# Side-chain replacements in a minibinder against prefoldin subunit 4

The target was prefoldin subunit 4 from Ascarididae, possibly a single domain of it: MNASSPVLKPQVTAEDQELINRFARLHQKSTELSEKLHSRTTEVNNLIDASDELLLLDEEDTARIPFKIGSVFVMYDQESMEEKLDRMKKELNMEINAITETNDKLQSEMAELKSRLYAKFGDSINLETEKDD

The starting binder had 94 residues: SSLAALLPSKEELKKMSDEELDELIQKIEENVDSSESTRRALTNALRMLRKYTIEYDAEASEDDSEEERERRKELRVKIVILRIFLIFLLREMQ

The two are predicted to dock like this:
């Protein structure tokens, strides 16, 4: 093609299509990460609640353990349970931080792609997302 | 995604019908390739948790008798331990 014929509307090149496709892939991944983040945050809150309730039990109350669940006896050792709850909270918080960092990077790249595509196509495209947490 | 996130809250357990609990158990078991003993422990622990949660909520707090205080302590311990057991079990199954 030559440069002698100006075009009022820009043509979508193969490169432009690749950018649009990448934006869609990043959006999908960001949605998946946000759902995973919600799930892990729910788990951490459950662990905090369980840990708090465990700390409120006194020694006399806990002396009534073990009891049977199905064919399995549950042996209660409060110190061991507290340690496991703390390890799980730490692990989940590390995972939450990693997910948040990854999602922040995805959002930054999506913002760059959005700016670039809107600069070229303006009102001809819509890349807005309603749930960018 | 997370099996542990499926664990119902105290309020959800109180409102569940028997059929809704069975559906939840089936949903968890469909997503898990675990031993039969693990599946039995899950089912029994969830059913026990719901039962004790309902019993604890239903007991009158006006009674200061030693018997009522002892029964409330026993139910509370069972509920706390069952929830922690289920949290560990669901995490391990995943």
């Amino acid at each position: 093609m030559n440069a002698s014929s100006p075009v009022l509307k820009p043509q979508v090149t193969a490169e432009d299509q690749e950018l649009i496709n990448r934006f869609a892939r990043l959006h999908q991944k960001s949605t998946e990460l946000s759902e995973k983040l919600h799930s892990r945050t729910t788990e951490v809150n459950n662990l905090i609640d369980a840990s708090d309730e465990l700390l409120l039990l006194d020694e006399e109350d806990t002396a009534r353990i073990p009891f049977k669940i199905g064919s399995v006896f549950v042996m209660y050792d409060q110190e061991s349970m507290e340690e496991k709850l703390d390890r799980m909270k730490k692990e989940l918080n590390m995972e939450i931080n990693a997910i948040t960092e990854t999602n922040d990077k995805l959002q930054s790249e999506m913002a760059e792609l959005k700016s670039r595509l809107y600069a070229k196509f303006g009102d001809s495209i819509n890349l807005e997302t309603e749930k960018d947490d | 995604s997370s099996l542990a996130a499926l664990l119902p809250s105290k309020e959800e357990l109180k409102k569940m019908s028997d059929e809704e609990l069975d559906e939840l158990i089936q949903k968890i078991e469909e997503n898990v390739d675990s031993s039969e003993s693990t599946r039995r422990a899950l089912t029994n622990a969830l059913r026990m948790l719901r039962k004790y949660t309902i019993e604890y909520d239903a007991e009158a707090s006006e009674d200061d008798s030693e018997e009522e205080r002892e029964r409330r302590k026993e139910l509370r311990v069972k509920i706390v331990i069952l929830r922690i057991f289920l949290i560990f079990l669901l995490r391990e199954m995943q």

The site combined helices and strands. The binder's fourth helix laid Ile81, Ile84, Phe85 and Phe88 against a largely hydrophobic surface that included target Leu54, Phe67, Ile69, Tyr76, Met81, Leu85 and Met88. The binder's N-terminal loop met the acidic target residue Glu43.

Every structure and binding outcome here was computed, so each is a prediction, not a measurement. Each variant was built on the current lead, initially the starting design, and compared with it.

## Valine 80 to isoleucine and phenylalanine 88 to arginine

Against the target, these replacements made for a far worse predicted binder. Binder Val80 had touched target Glu53, Leu54 and Leu57, while Phe88 had rested on target Lys84, Leu85 and Met88. The variant could not be placed reliably. Putting a charge into a hydrophobic patch was a plausible cause, but neither replacement was tested alone.

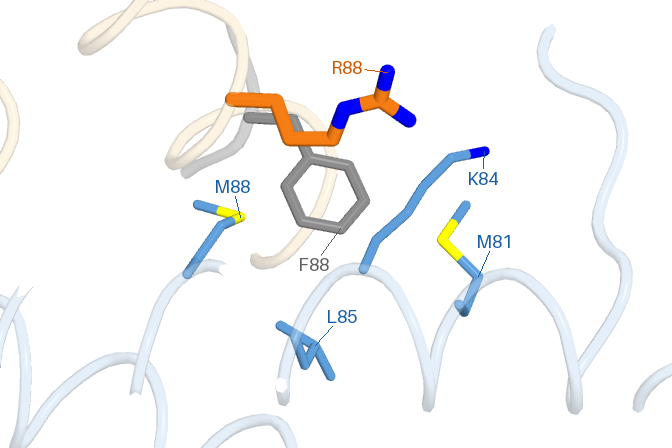
Phenylalanine 88 to arginine, with the old side chain gray, the new one orange, and target Met81, Lys84, Leu85 and Met88 blue. Here and below, any dashes link polar atoms that lie close in one sampled model; the text counts only contacts that most of the models share.

## Isoleucine 81 to tyrosine

This variant's modelled grip was about as tight as before. The larger ring kept target Met81 but exchanged target Phe67 and Tyr76 for Leu54, Leu57 and Ile65, while binder Phe85 lost target Val74. Gains and losses may have cancelled.

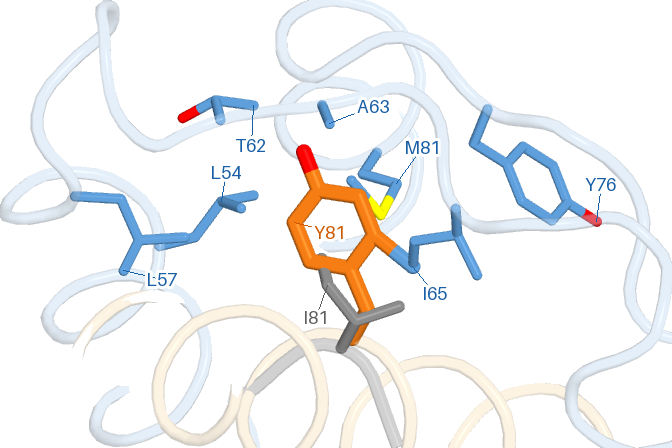
Isoleucine 81 to tyrosine among target Leu54, Leu57, Ile65, Tyr76 and Met81.

## Arginine 91 to lysine

According to the structural model, this replacement left binding essentially unaffected. Near the end of the fourth helix, Arg91 had formed salt bridges with target Glu43 and Glu91 and touched target Met88 and Leu92. Lysine kept only Met88, suggesting that those bridges contributed little overall, as is common for ion pairs exposed to water.

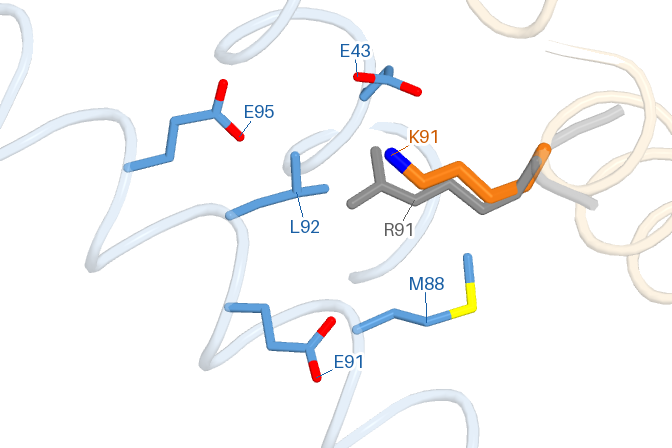
Arginine 91 to lysine beside target Glu43, Met88, Glu91 and Leu92.

## Isoleucine 87 to valine

Set against the current lead, this variant's predicted affinity came out far behind. Ile87, in the fourth helix, had only grazed target Asn46, Leu47, Ala50 and Met88. The smaller valine settled against Leu47, and contacts with target Ser39 and Ile65 appeared elsewhere. These changes did not explain the large loss.

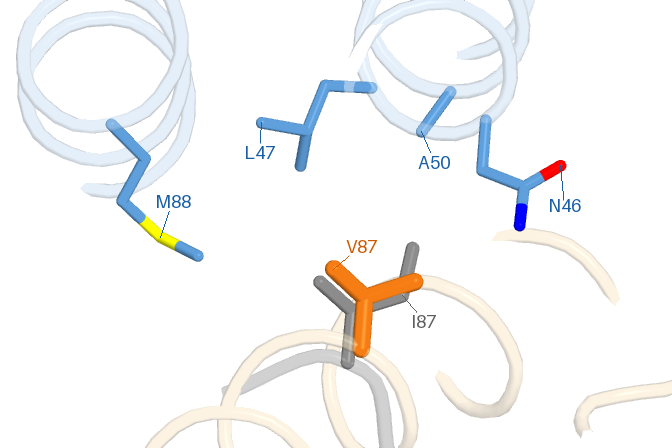
Isoleucine 87 to valine near target Asn46, Leu47, Ala50 and Met88.

## Alanine 4 to lysine and arginine 91 to histidine

Together, these replacements made for a better predicted binder, which became the current lead. In the N-terminal loop, Lys4 kept alanine's contact with target Glu43, added a salt bridge to it and reached target Met88. His91 retained only Met88 from arginine's partners. Binder Lys10 and Lys73 also gained salt bridges to target Glu53 and Glu60, respectively. A better-anchored loop may have helped, though neither replacement could be credited separately.

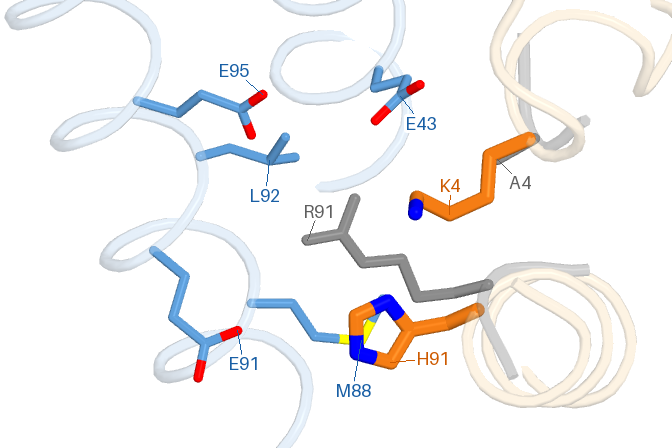
Alanine 4 to lysine and arginine 91 to histidine, with target Glu43, Met88 and Glu91.

## Lysine 4 to arginine and lysine 73 to leucine

This variant's predicted grip was neither appreciably tighter nor looser. Arg4 preserved the positive charge and the contacts with target Glu43 and Met88. In the fourth helix, Leu73 gave up the bridge to target Glu60 and leaned on target Asp61. Nearby contacts shifted, apparently with little net effect.

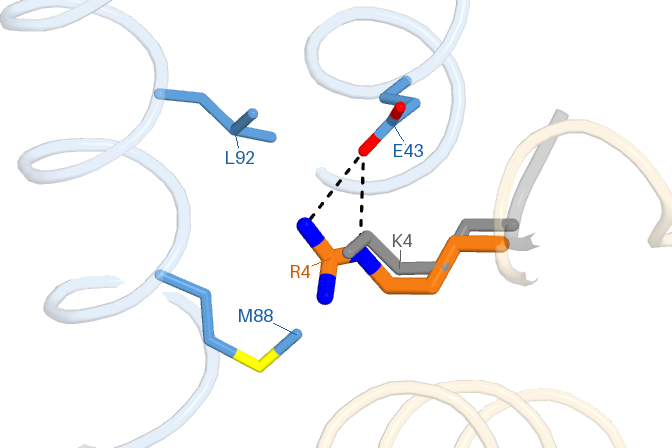
Lysine 4 to arginine beside target Glu43, Met88 and Leu92.

## Valine 80 to isoleucine and glutamate 92 to lysine

In the model, this pair decreased binding. Ile80 kept target Glu53 but traded target Leu54 for Leu57. Binder Glu92 had paired with target Lys84, whereas lysine found no lasting partner. The charge reversal could explain the decline, although Ile80 might also have contributed.

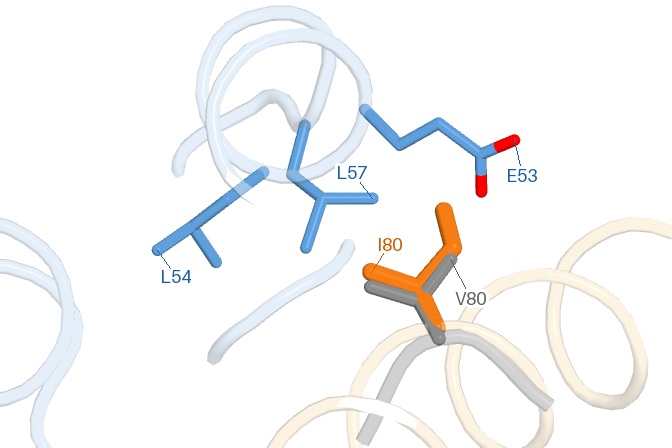
Valine 80 to isoleucine against target Glu53, Leu54 and Leu57.

## Phenylalanine 88 to glutamate

The computed affinity of this variant fell far behind the current lead's. The ring had nestled among target Tyr76, Met81, Lys84, Leu85 and Met88; with glutamate, no dependable binding arrangement emerged. Even with Lys84 nearby, a carboxylate probably could not repay the lost hydrophobic packing and the cost of shedding water.

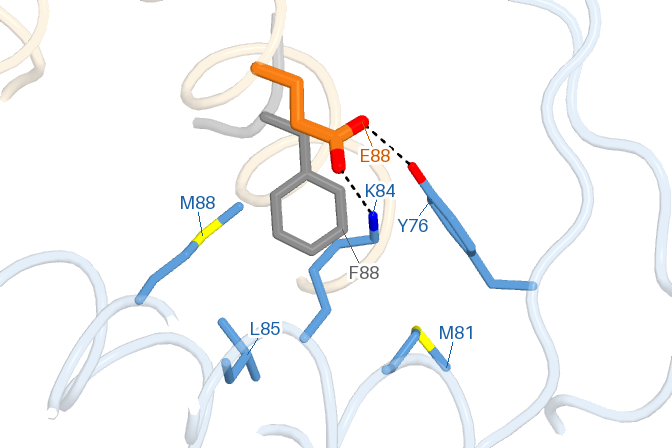
Phenylalanine 88 to glutamate among target Tyr76, Met81, Lys84, Leu85 and Met88.

## Lysine 4 to isoleucine

This replacement made for a better binder in the prediction and was carried forward. Ile4 lost the salt bridge to target Glu43 and the contact with target Met88, but still lay against Glu43 and gained a backbone hydrogen bond to target Asn46. Binder Lys10 also lost its bridge to target Glu53. The branched side chain may have favored a loop shape worth more than either ion pair.

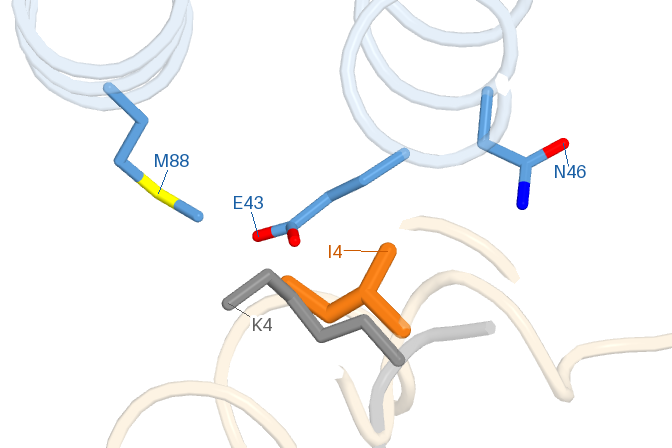
Lysine 4 to isoleucine near target Glu43, Asn46 and Met88.

## Serine 2 to glycine

This variant's modelled grip was tighter than before, and it became the current lead. Serine's hydrogen bond to target Glu43 disappeared, and glycine merely brushed target Ser39, Arg40 and Glu43. However, binder Ile4 gained a backbone hydrogen bond to Glu43, and binder Phe85 reached target Val72. Glycine's flexibility perhaps let the neighboring backbone fit more closely.

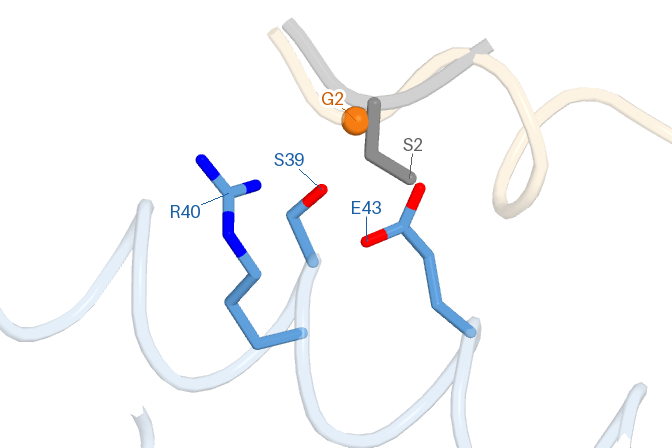
Serine 2 to glycine beside target Ser39, Arg40 and Glu43.

## Isoleucine 81 to valine

According to the model, this replacement left binding about the same. The shorter side chain kept target Ile65 and Phe67 but lost target Met81. Binder Lys78 gained a contact with Phe67, possibly compensating.

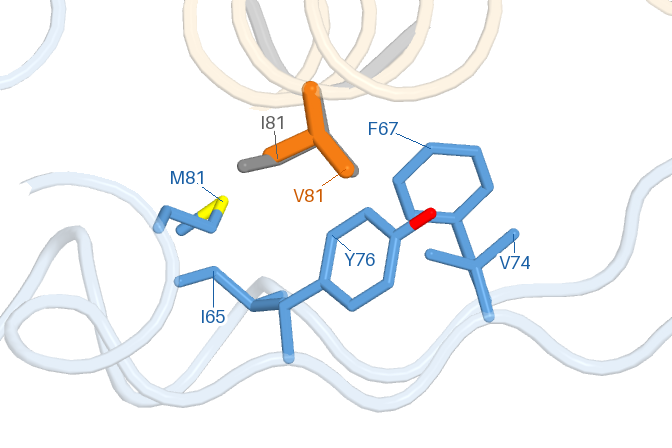
Isoleucine 81 to valine among target Ile65, Phe67 and Met81.

## Isoleucine 81 to lysine and phenylalanine 88 to tryptophan

Predicted affinity for this variant came out far behind the current lead's. Lys81 hydrogen-bonded to the backbone of target Thr62 and Ile65 and touched target Phe67 and Tyr76, but lost Met81. Trp88 kept only target Met81 and Lys84 from phenylalanine's partners. A partly buried charge, an oversized ring or both could have been responsible.

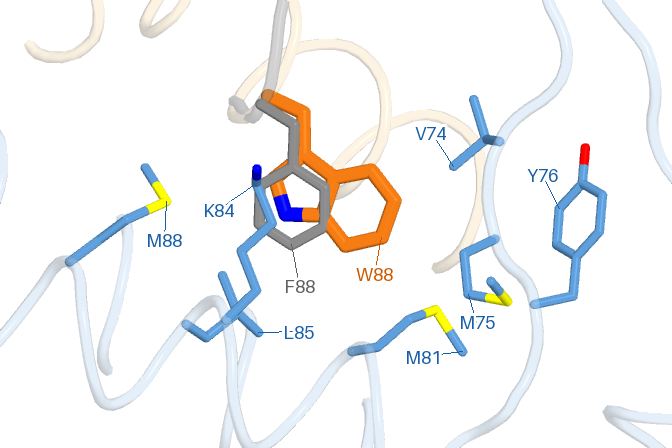
Phenylalanine 88 to tryptophan near target Tyr76, Met81, Lys84, Leu85 and Met88.

## Phenylalanine 85 to glutamate

Against the target, this replacement made for an essentially unchanged predicted binder. Phe85 had covered target Ile69, Val72, Val74 and Tyr76. Glutamate instead lay against target Phe67 and Lys68, hydrogen-bonding to the latter's backbone. That polar partner may explain why glutamate was tolerated here, unlike at binder position 88.

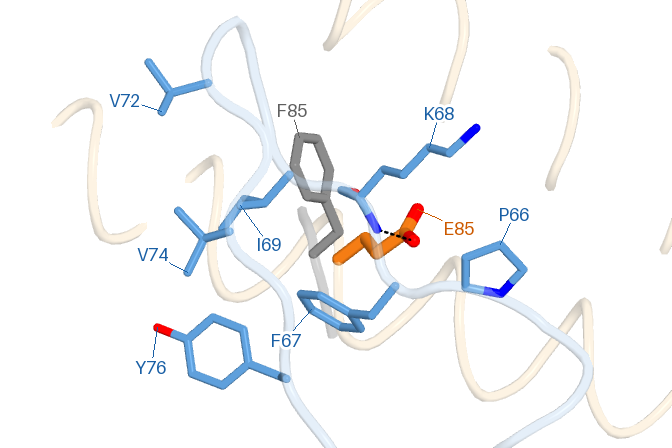
Phenylalanine 85 to glutamate beside target Phe67, Lys68, Ile69, Val72, Val74 and Tyr76.

## Alanine 45 to isoleucine and isoleucine 84 to valine

The expected grip of this variant was much as before. In the third helix, Ile45 made firm contact with target Ile69, which alanine had scarcely reached. Val84 kept target Met81 and Leu85 but lost Leu54. Added bulk in one place may have offset its removal in another.

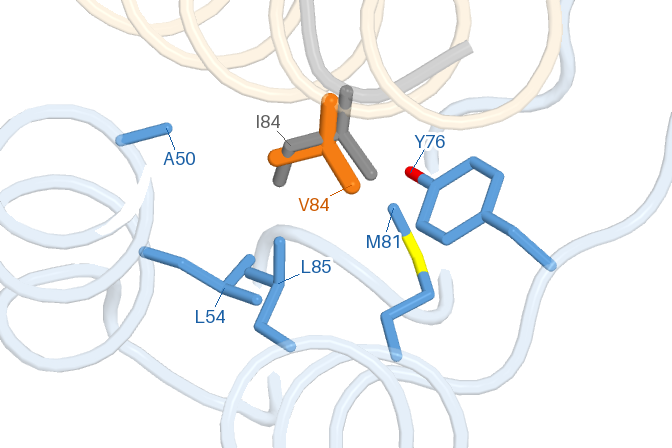
Isoleucine 84 to valine among target Leu54, Met81 and Leu85.

## Alanine 5 to leucine

The model indicated that this replacement decreased binding. Both side chains rested on target Ser39 and Thr42, so the contacts offered no explanation for the preference at this loop position.

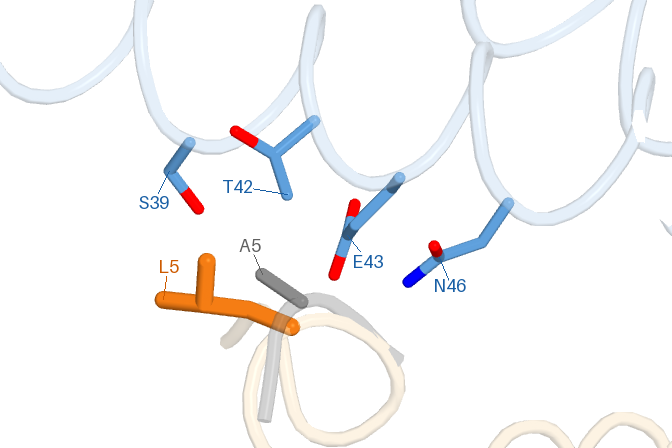
Alanine 5 to leucine near target Ser39, Thr42, Glu43 and Asn46.

## Serine 1 to aspartate and phenylalanine 88 to isoleucine

This variant's computed affinity trailed the current lead's. Asp1, like serine, only skimmed target Arg40. Ile88 retained target Lys84 but lost Tyr76, Met81, Leu85 and Met88. Reduced packing seemed the likelier cause, though the replacements were not separated.

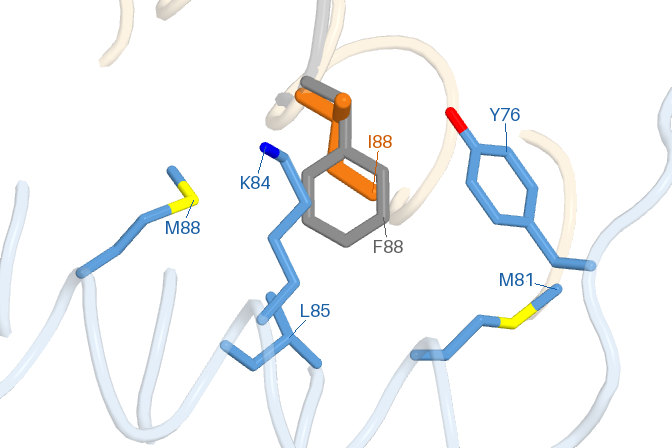
Phenylalanine 88 to isoleucine among target Tyr76, Met81, Lys84, Leu85 and Met88.

## The final design and the target's preferences

The best design carried serine 2 to glycine, alanine 4 to isoleucine and arginine 91 to histidine, and was predicted to bind far better than the start: SGLIALLPSKEELKKMSDEELDELIQKIEENVDSSESTRRALTNALRMLRKYTIEYDAEASEDDSEEERERRKELRVKIVILRIFLIFLLHEMQ

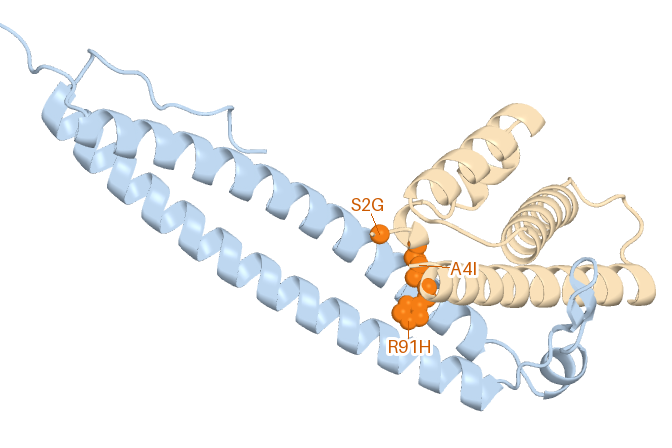
The final complex, with the target pale blue, the binder pale orange and side chains differing from the start as orange spheres.

The predictions favored a hydrophobic face on the binder's fourth helix, built around positions 81, 84, 85 and 88. Phenylalanine suited position 88: every variant replacing it fared worse, although only glutamate was tested alone. Position 87 strongly preferred isoleucine to valine. Position 81 accepted tyrosine or valine, and position 85 tolerated a glutamate that found a backbone partner.

In the binder's N-terminal loop, the predictions favored flexible glycine at 2, branched isoleucine at 4 and small alanine at 5, with backbone hydrogen bonds to target Glu43 and Asn46. Several salt bridges appeared dispensable, though the one from binder Glu92 to target Lys84 may be worth keeping. The clearest things to avoid were a charge at binder position 88, a shorter side chain at 87 and added bulk at 5.